Designing a nanobody against a Fido domain protein

The target is a Fido domain-containing protein from the Bacteroidota/Chlorobiota group. The site is mostly helical, combining the N-terminal stretch with helices from later in the chain.

Target sequence: MIDLQIVEEYHNALIDQFGGNKGVRDIAGLEAALARPYMTFDQQDLYPTAIDKAAAVFESVIINHPFVDGNKRVAYLLLRLTLRDAHITMLASQIEKYDMAVSASMGHINFDQIKAWITQHSIKTQ

Starting nanobody: QVQLVESGGGVVQPGRSLRLSCAASGSTFSIDIMGWYRQAPGKQRELVASILVDDGGTNYADSVKGRFTISRDNSKNTMYLQMNSLKPEDTAVYYCYAYATTSGSLVSGRLYQYWGQGTQVTVSS

Modelled complex:
């Protein structure tokens, strides 16, 4: 499970360095977003792969918008770190990352499309 | 453990340019934010510029906007600060810093701030 405290500490660092307002606007929405990748149904993982988990946490932070500011940046950070633990490295350009995050925030791409995007823009290093 | 090594400091005349470099090394870390602070004698350390590794987003102190540019080499763990139109008030020790997560895990990892040893920049006639 993703540690709520480390995510809040990272959000604070992002705001300190890049501006915006600190704070969690919706704590229940944040907790739900961080829990989603580890949900089970009938004792089976709903998000069994690292790419599934990364897409789930990314989408939920984008949709739930739990922070006052910096939601896209935190969402992508959580995506990247989830993949790194599985030895998957993102290769996307800055423009590609921005376009994907905006599309997700506008509801123009869904969970399956986010997974496909990750697959297309990553490489397994081990 | 992340190690940060600055280079490129020196003594220059007003109006001239310098380019600082910060090379990051270490294993089992995710570097997420990098940047520069500076500290003039008798003053508090102040933020100069930051760059977010993920999206390349940047932020600058008002006093350096339009004159300084932070950038990062995608193929290297190296960050640069191009300092143009230098002024005497830019005289300071410049420190590279980084925020990094140890062990690469959000479950038990920790967010650390790392600092270089600093490089002196002196702008004087």
């Amino acid at each position: 499970m993703i540690d709520l405290q480390i995510v809040e500490e990272y959000h604070n660092a992002l705001i300190d360095q890049f501006g915006g307002n600190k704070g969690v606007r919706d704590i229940a929405g944040l907790e739900a977003a961080l829990a989603r990748p580890y949900m089970t149904f009938d004792q089976q993982d709903l998000y069994p792969t690292a790419i599934d988990k990364a897409a789930a946490v990314f989408e939920s932070v984008i949709i739930n918008h739990p922070f006052v500011d910096g939601n896209k940046r935190v969402a992508y950070l959580l995506l990247r770190l989830t993949l790194r633990d599985a030895h998957i490295t993102m290769l996307a350009s800055q423009i590609e990352k921005y376009d994907m995050a905006v599309s997700a925030s506008m509801g123009h791409i869904n969970f399956d499309q986010i997974k496909a995007w990750i697959t297309q823009h990553s490489i397994k290093t081990q | 453990q992340v190690q940060l090594v600055e280079s490129g400091g020196g003594v220059v005349q007003p109006g001239r340019s310098l380019r600082l470099s910060c090379a990051a090394s270490g294993s089992t870390f995710s570097i997420d934010i990098m940047g520069w602070y500076r500290q003039a004698p008798g003053k508090q350390r102040e933020l100069v510029a930051s760059i977010l590794v993920d999206d390349g987003g940047t932020n600058y102190a008002d006093s350096v906007k339009g004159r300084f540019t932070i950038s990062r080499d995608n193929s290297k763990n190296t960050m640069y600060l191009q300092m143009n139109s230098l002024k005497p008030e830019d005289t300071a020790v410049y420190y590279c810093y980084a925020y990094a997560t140890t062990s690469g895990s959000l479950v038990s990892g920790r967010l650390y701030q790392y600092w270089g040893q600093g490089t002196q920049v002196t702008v004087s006639s």

Numbering is sequential along each chain and follows no antibody scheme. All structures and binding changes here are computational predictions, not observations. Each candidate carries swaps made on the best nanobody so far, called the parent.

Candidate 1. With tyrosine 97 to phenylalanine and leucine 111 to asparagine, both in CDR3, predicted affinity falls relative to the parent. Phe97 still rests against target Gln17 but lacks the hydroxyl that hydrogen-bonded to it. Leu111 lay against target Glu9 and Tyr10; the asparagine keeps the Tyr10 contact and hydrogen-bonds to Glu9 and the Ile6 backbone. The new bonds apparently do not repay the losses.

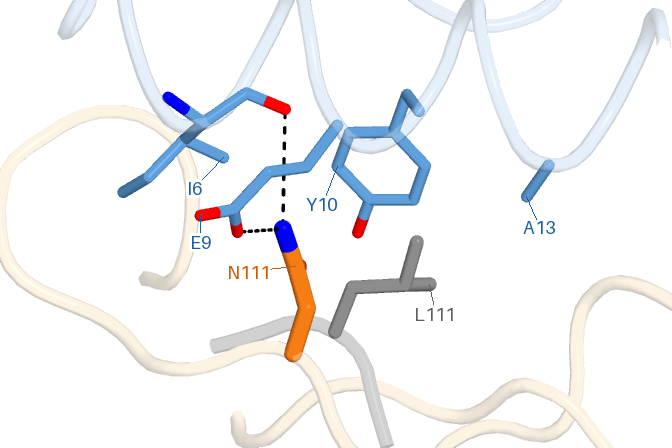
Leucine 111 to asparagine, with the old side chain gray, the new one orange, and target Ile6, Glu9, Tyr10 and Ala13 blue. In every panel, a dashed line is a polar contact in that particular model; the discussion ignores those that don't recur across predictions.

Candidate 2. The takeaway for serine 50 to tyrosine and aspartate 55 to leucine, both in CDR2, is that modelled binding deteriorates sharply. In the parent, Ser50 hydrogen-bonds to target Gln17 beside Phe18, and Asp55 forms a salt bridge with target Arg73. The variant cannot be placed reliably, so crowding and lost charge pairing are only plausible explanations.

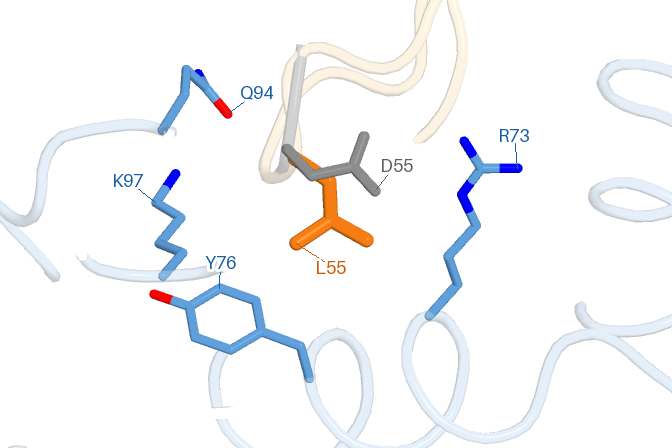
Aspartate 55 to leucine, laid onto the parent's pose, near target Arg73, Tyr76, Gln94 and Lys97.

Candidate 3. Serine 50 to asparagine and glycine 57 to isoleucine in CDR2, with glycine 104 to tyrosine in CDR3, give much weaker computed binding. The glycines only grazed target Phe18 and Asp85, respectively. No dependable binding arrangement emerges, and the contacts cannot tell us which swap is responsible.

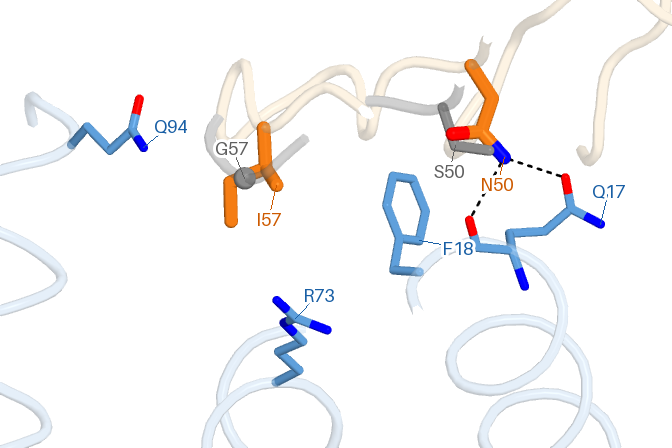
Serine 50 to asparagine and glycine 57 to isoleucine, with target Gln17, Phe18, Arg73 and Gln94.

Candidate 4. Leucine 106 to tyrosine and leucine 111 to tyrosine, both in CDR3, leave predicted affinity greatly diminished. Leu106 nestled among target Ile2, Leu78 and Leu81, its backbone hydrogen-bonded to that of Asp3, while Leu111 covered target Glu9 and Tyr10. Larger rings with polar tips may fit these surfaces poorly, though the variant's geometry is too uncertain to say.

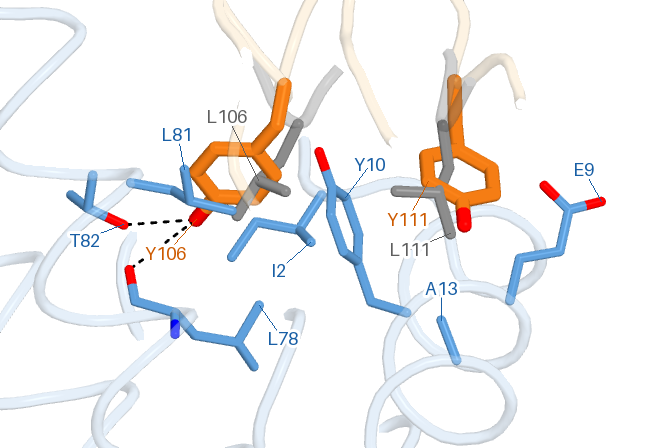
Leucines 106 and 111 to tyrosine, with target Ile2, Glu9, Tyr10, Leu78 and Leu81.

Candidate 5. Leucine 106 to arginine with arginine 110 to asparagine, again in CDR3, is expected to make a far worse binder. The complex has no trustworthy structure. Since Arg110 merely brushed target Ile6, I suspect the charge introduced at binder position 106, which faces a hydrophobic patch.

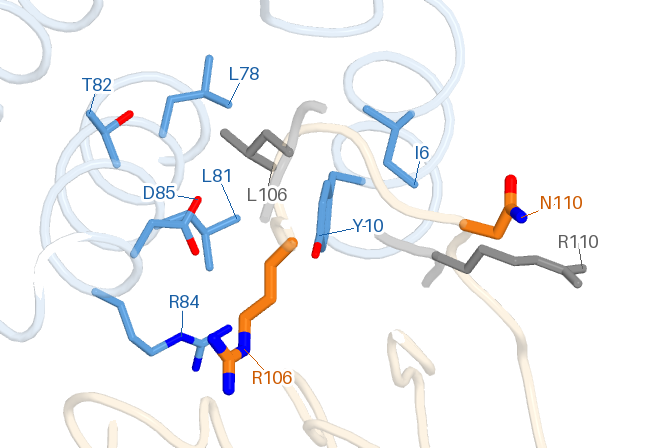
Leucine 106 to arginine and arginine 110 to asparagine, with target Ile6, Tyr10, Leu78 and Leu81.

Candidate 6. For leucine 52 to threonine and asparagine 59 to histidine in CDR2, predicted affinity falls. Leu52 leaned on target Phe18 and Arg73, whereas the shorter threonine hardly reaches Phe18. His59 stays against target Phe18 but loses the asparagine's packing on Gln17 and its hydrogen bond to that residue's backbone. Binder Tyr37 also loses its bond to Gln17, suggesting a generally looser fit here.

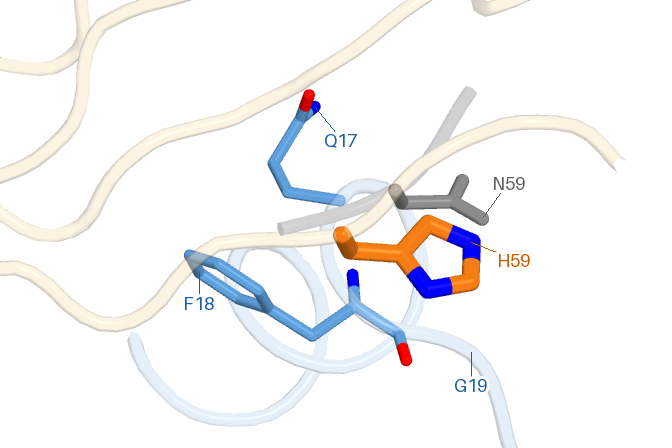
Asparagine 59 to histidine, beside target Gln17, Phe18 and Gly19.

Candidate 7. Swap isoleucine 33 to valine in CDR1 and leucine 106 to alanine in CDR3, and modelled binding deteriorates. Ile33 spanned target Ala13, Leu14, Gln17 and Phe18; valine retains only Gln17. Ala106 keeps target Leu81 and makes backbone hydrogen bonds to Tyr10 and Asp85, but gives up Ile2, Leu78 and Asp3. Binder Val107 picks up target Ile2 and Leu81, seemingly too little to replace the lost hydrophobic contact.

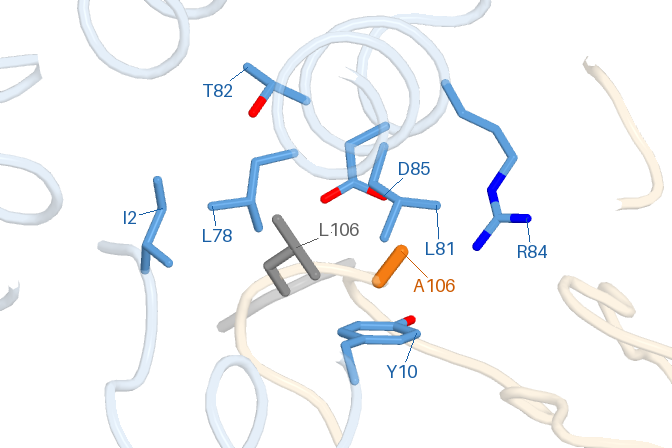
Leucine 106 to alanine, among target Ile2, Tyr10, Leu78, Leu81 and Asp85.

Candidate 8. For glycine 56 to alanine in CDR2 and glycine 109 to leucine in CDR3, computed binding is essentially unaltered. Leu109 only skims target Ile6, Leu81 and Arg84. Binder positions 55 and 56 lose their backbone hydrogen bonds to target Gln94, and binder Leu106 loses its bond to target Asp3 while gaining contact with Thr82. These changes may be minor or may cancel, and the parent stays.

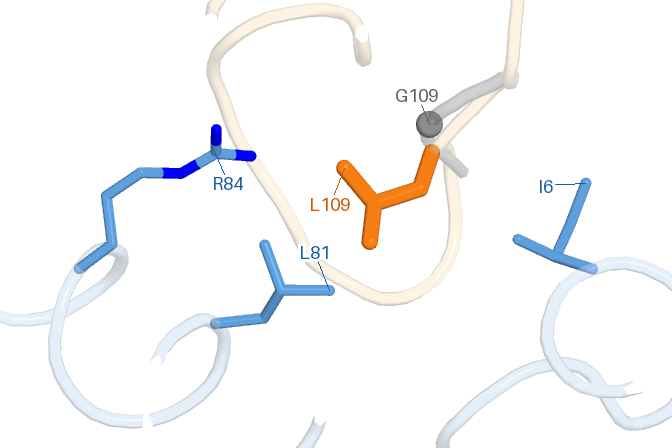
Glycine 109 to leucine, near target Ile6, Leu81 and Arg84.

Candidate 9. Aspartate 32 to glutamine and isoleucine 33 to valine in CDR1, plus serine 103 to histidine in CDR3, leave predicted affinity far below the parent's. The salt bridge from Asp32 to target Arg80 becomes a hydrogen bond, and Val33 again misses target Ala13 and Leu14. His103 remains peripheral, and binder Ser30 lets go of target Arg84. Weaker electrostatics and thinner packing could both contribute.

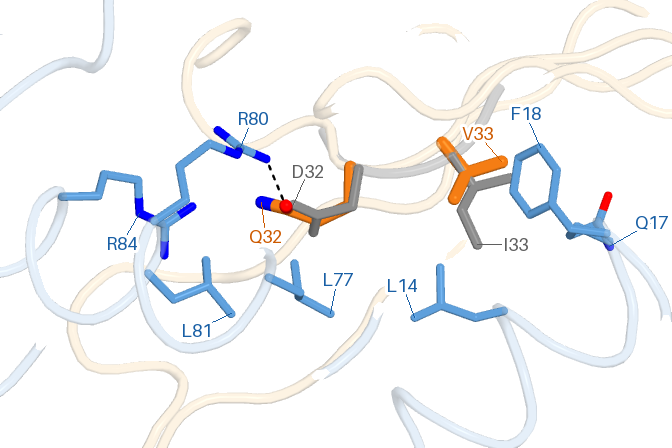
Aspartate 32 to glutamine and isoleucine 33 to valine, with target Leu14, Gln17, Phe18, Leu77 and Arg80.

Candidate 10. Tyrosine 99 to asparagine and leucine 106 to asparagine, both in CDR3, are predicted to yield a much poorer binder. Small amides replace a ring that covered target Ala13 and Gln17 and a leucine that occupied the hydrophobic patch. Lost nonpolar contact is a reasonable guess, but there is no credible pose to check it against.

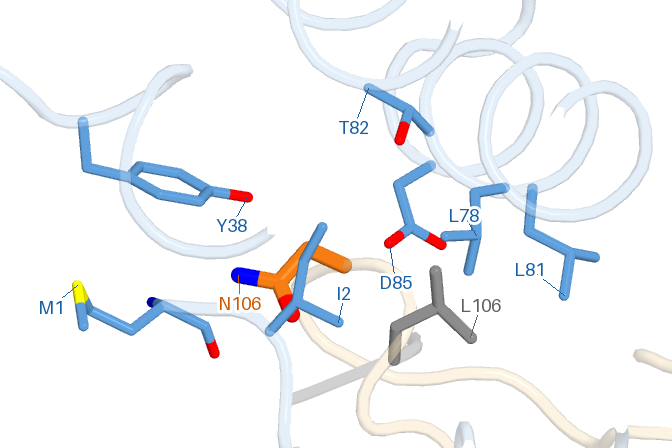
Leucine 106 to asparagine, laid onto the parent's pose, near target Ile2, Leu78, Leu81 and Thr82.

Candidate 11. With serine 50 to asparagine and glycine 57 to lysine in CDR2, modelled affinity drops. Asn50 preserves the serine's contacts and adds a bond to the backbone of target Gln17, so asparagine can fit here. Lys57 lies against target Phe18 and Arg73, bringing positive charges together, which is probably unfavorable. Elsewhere the binder loses hydrogen bonds from Ser30 to target Arg84 and from Tyr37 to target Gln17.

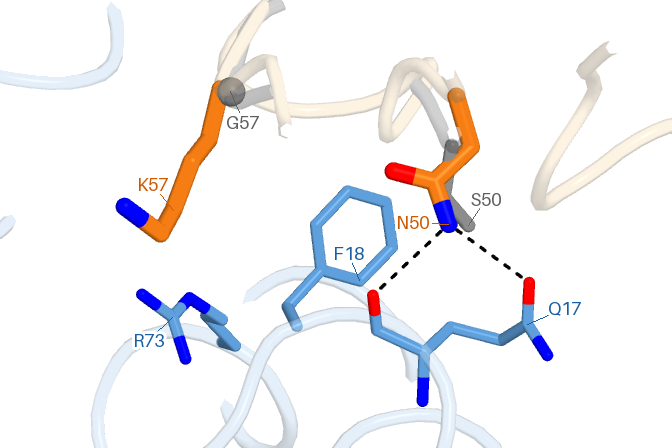
Serine 50 to asparagine and glycine 57 to lysine, with target Gln17, Phe18 and Arg73.

Candidate 12. The upshot of tyrosine 99 to glutamine and glycine 109 to asparagine in CDR3 is that predicted binding holds about steady. Gln99 gives up the ring's packing on target Ala13 and Gln17, and Asn109 scarcely meets target Asp3 and Ile6. The ring thus looks dispensable, which points to the loss of Leu106 as the larger problem in candidate 10. Neither swap is kept.

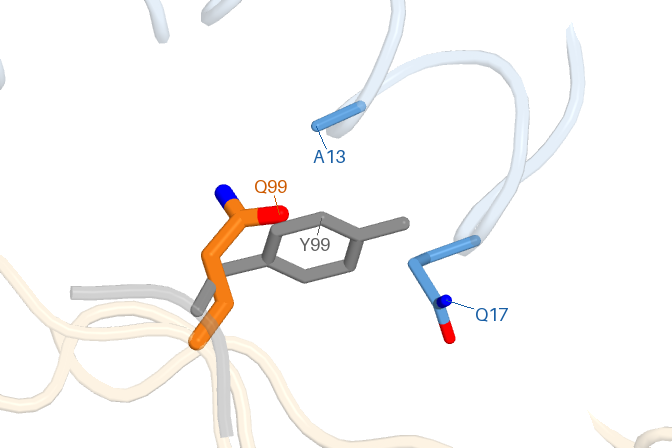
Tyrosine 99 to glutamine, beside target Ala13 and Gln17.

Candidate 13. Threonine 58 to valine in CDR2 and threonine 101 to leucine in CDR3 give tighter computed binding. Position 58 only grazes target Phe18 either way. Thr101 had glancing contacts, whereas leucine settles against the ring of target Tyr10, and binder Asp55 gains a backbone hydrogen bond to target Lys97. The added hydrophobic packing seems the likelier cause, although the swaps are not separated here. Both pass into the new parent.

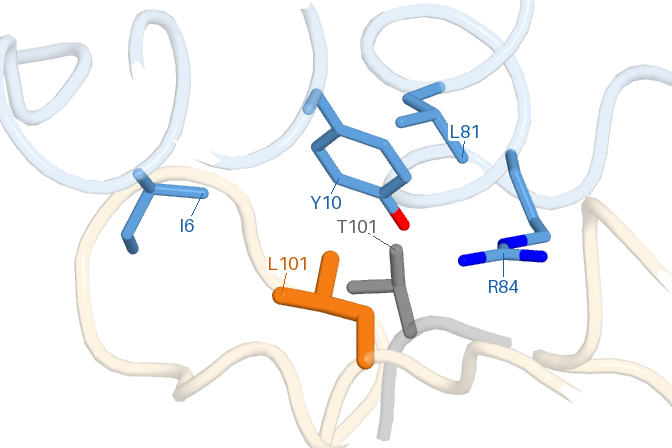
Threonine 101 to leucine, with target Ile6, Tyr10, Leu81 and Arg84.

Candidate 14. Serine 30 to glycine in CDR1, with glycine 57 to aspartate and valine 58 back to threonine in CDR2, improves predicted affinity over the parent. Where Gly57 made little contact, Asp57 forms salt bridges with target Arg73 and Lys97 and hydrogen-bonds to Gln94. Binder positions 30 and 58 are marginal before and after, while Asp32 loses its salt bridge to target Arg80. Charge complementarity would explain both this result and that with Lys57, though neither isolates it. This candidate becomes the parent.

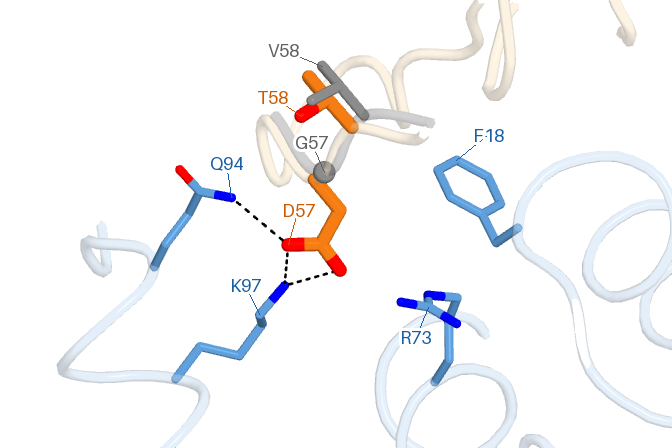
Glycine 57 to aspartate and valine 58 to threonine, with target Phe18, Arg73, Gln94 and Lys97.

Candidate 15. Arginine 110 to lysine and glutamine 113 to leucine, both in CDR3, are expected to make a better binder. Neither original residue touches the target consistently; afterwards Lys110 just brushes target Ile6, and Leu113 still has no lasting contact. Binder Leu52 gains packing on target Leu14, and binder Leu101 on target Ile6. The effect may be indirect, since the swapped residues' own contacts do not explain it. Both swaps are kept.

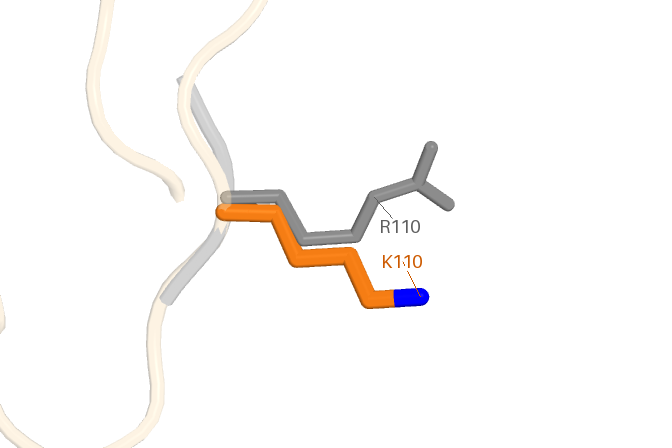
Arginine 110 to lysine, with no target residue close enough to be drawn.

Candidate 15 is the best design overall, with predicted binding far better than the start. It differs from the starting nanobody by carrying Gly30, Asp57, Leu101, Lys110 and Leu113.

Final sequence: QVQLVESGGGVVQPGRSLRLSCAASGSTFGIDIMGWYRQAPGKQRELVASILVDDGDTNYADSVKGRFTISRDNSKNTMYLQMNSLKPEDTAVYYCYAYALTSGSLVSGKLYLYWGQGTQVTVSS

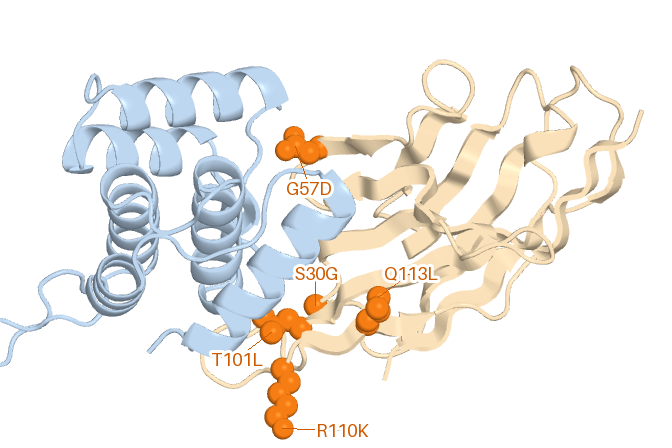
The final complex, with the target pale blue, the binder pale orange and the side chains that differ from the start as orange spheres.

Because swaps always come in groups, preferences at single positions are inferences. The predictions favor sizeable aliphatic side chains on the target's nonpolar surfaces: binder Leu106 against target Ile2, Leu78 and Leu81, binder Leu101 and Leu111 around target Tyr10, and binder Ile33 and Leu52 over target Leu14 and its neighbors. Around target Gln17, they favor keeping hydrogen bonds from binder Tyr37, Ser50, Asn59 and Tyr97. Facing target Arg73, Arg80, Arg84 and Lys97, they favor aspartates at binder positions 32, 54, 55 and 57. They disfavor designs that replace Leu106, shorten Ile33 or Leu52, neutralize Asp32 or Asp55, or put a large ring at position 50 or a positive charge at position 57.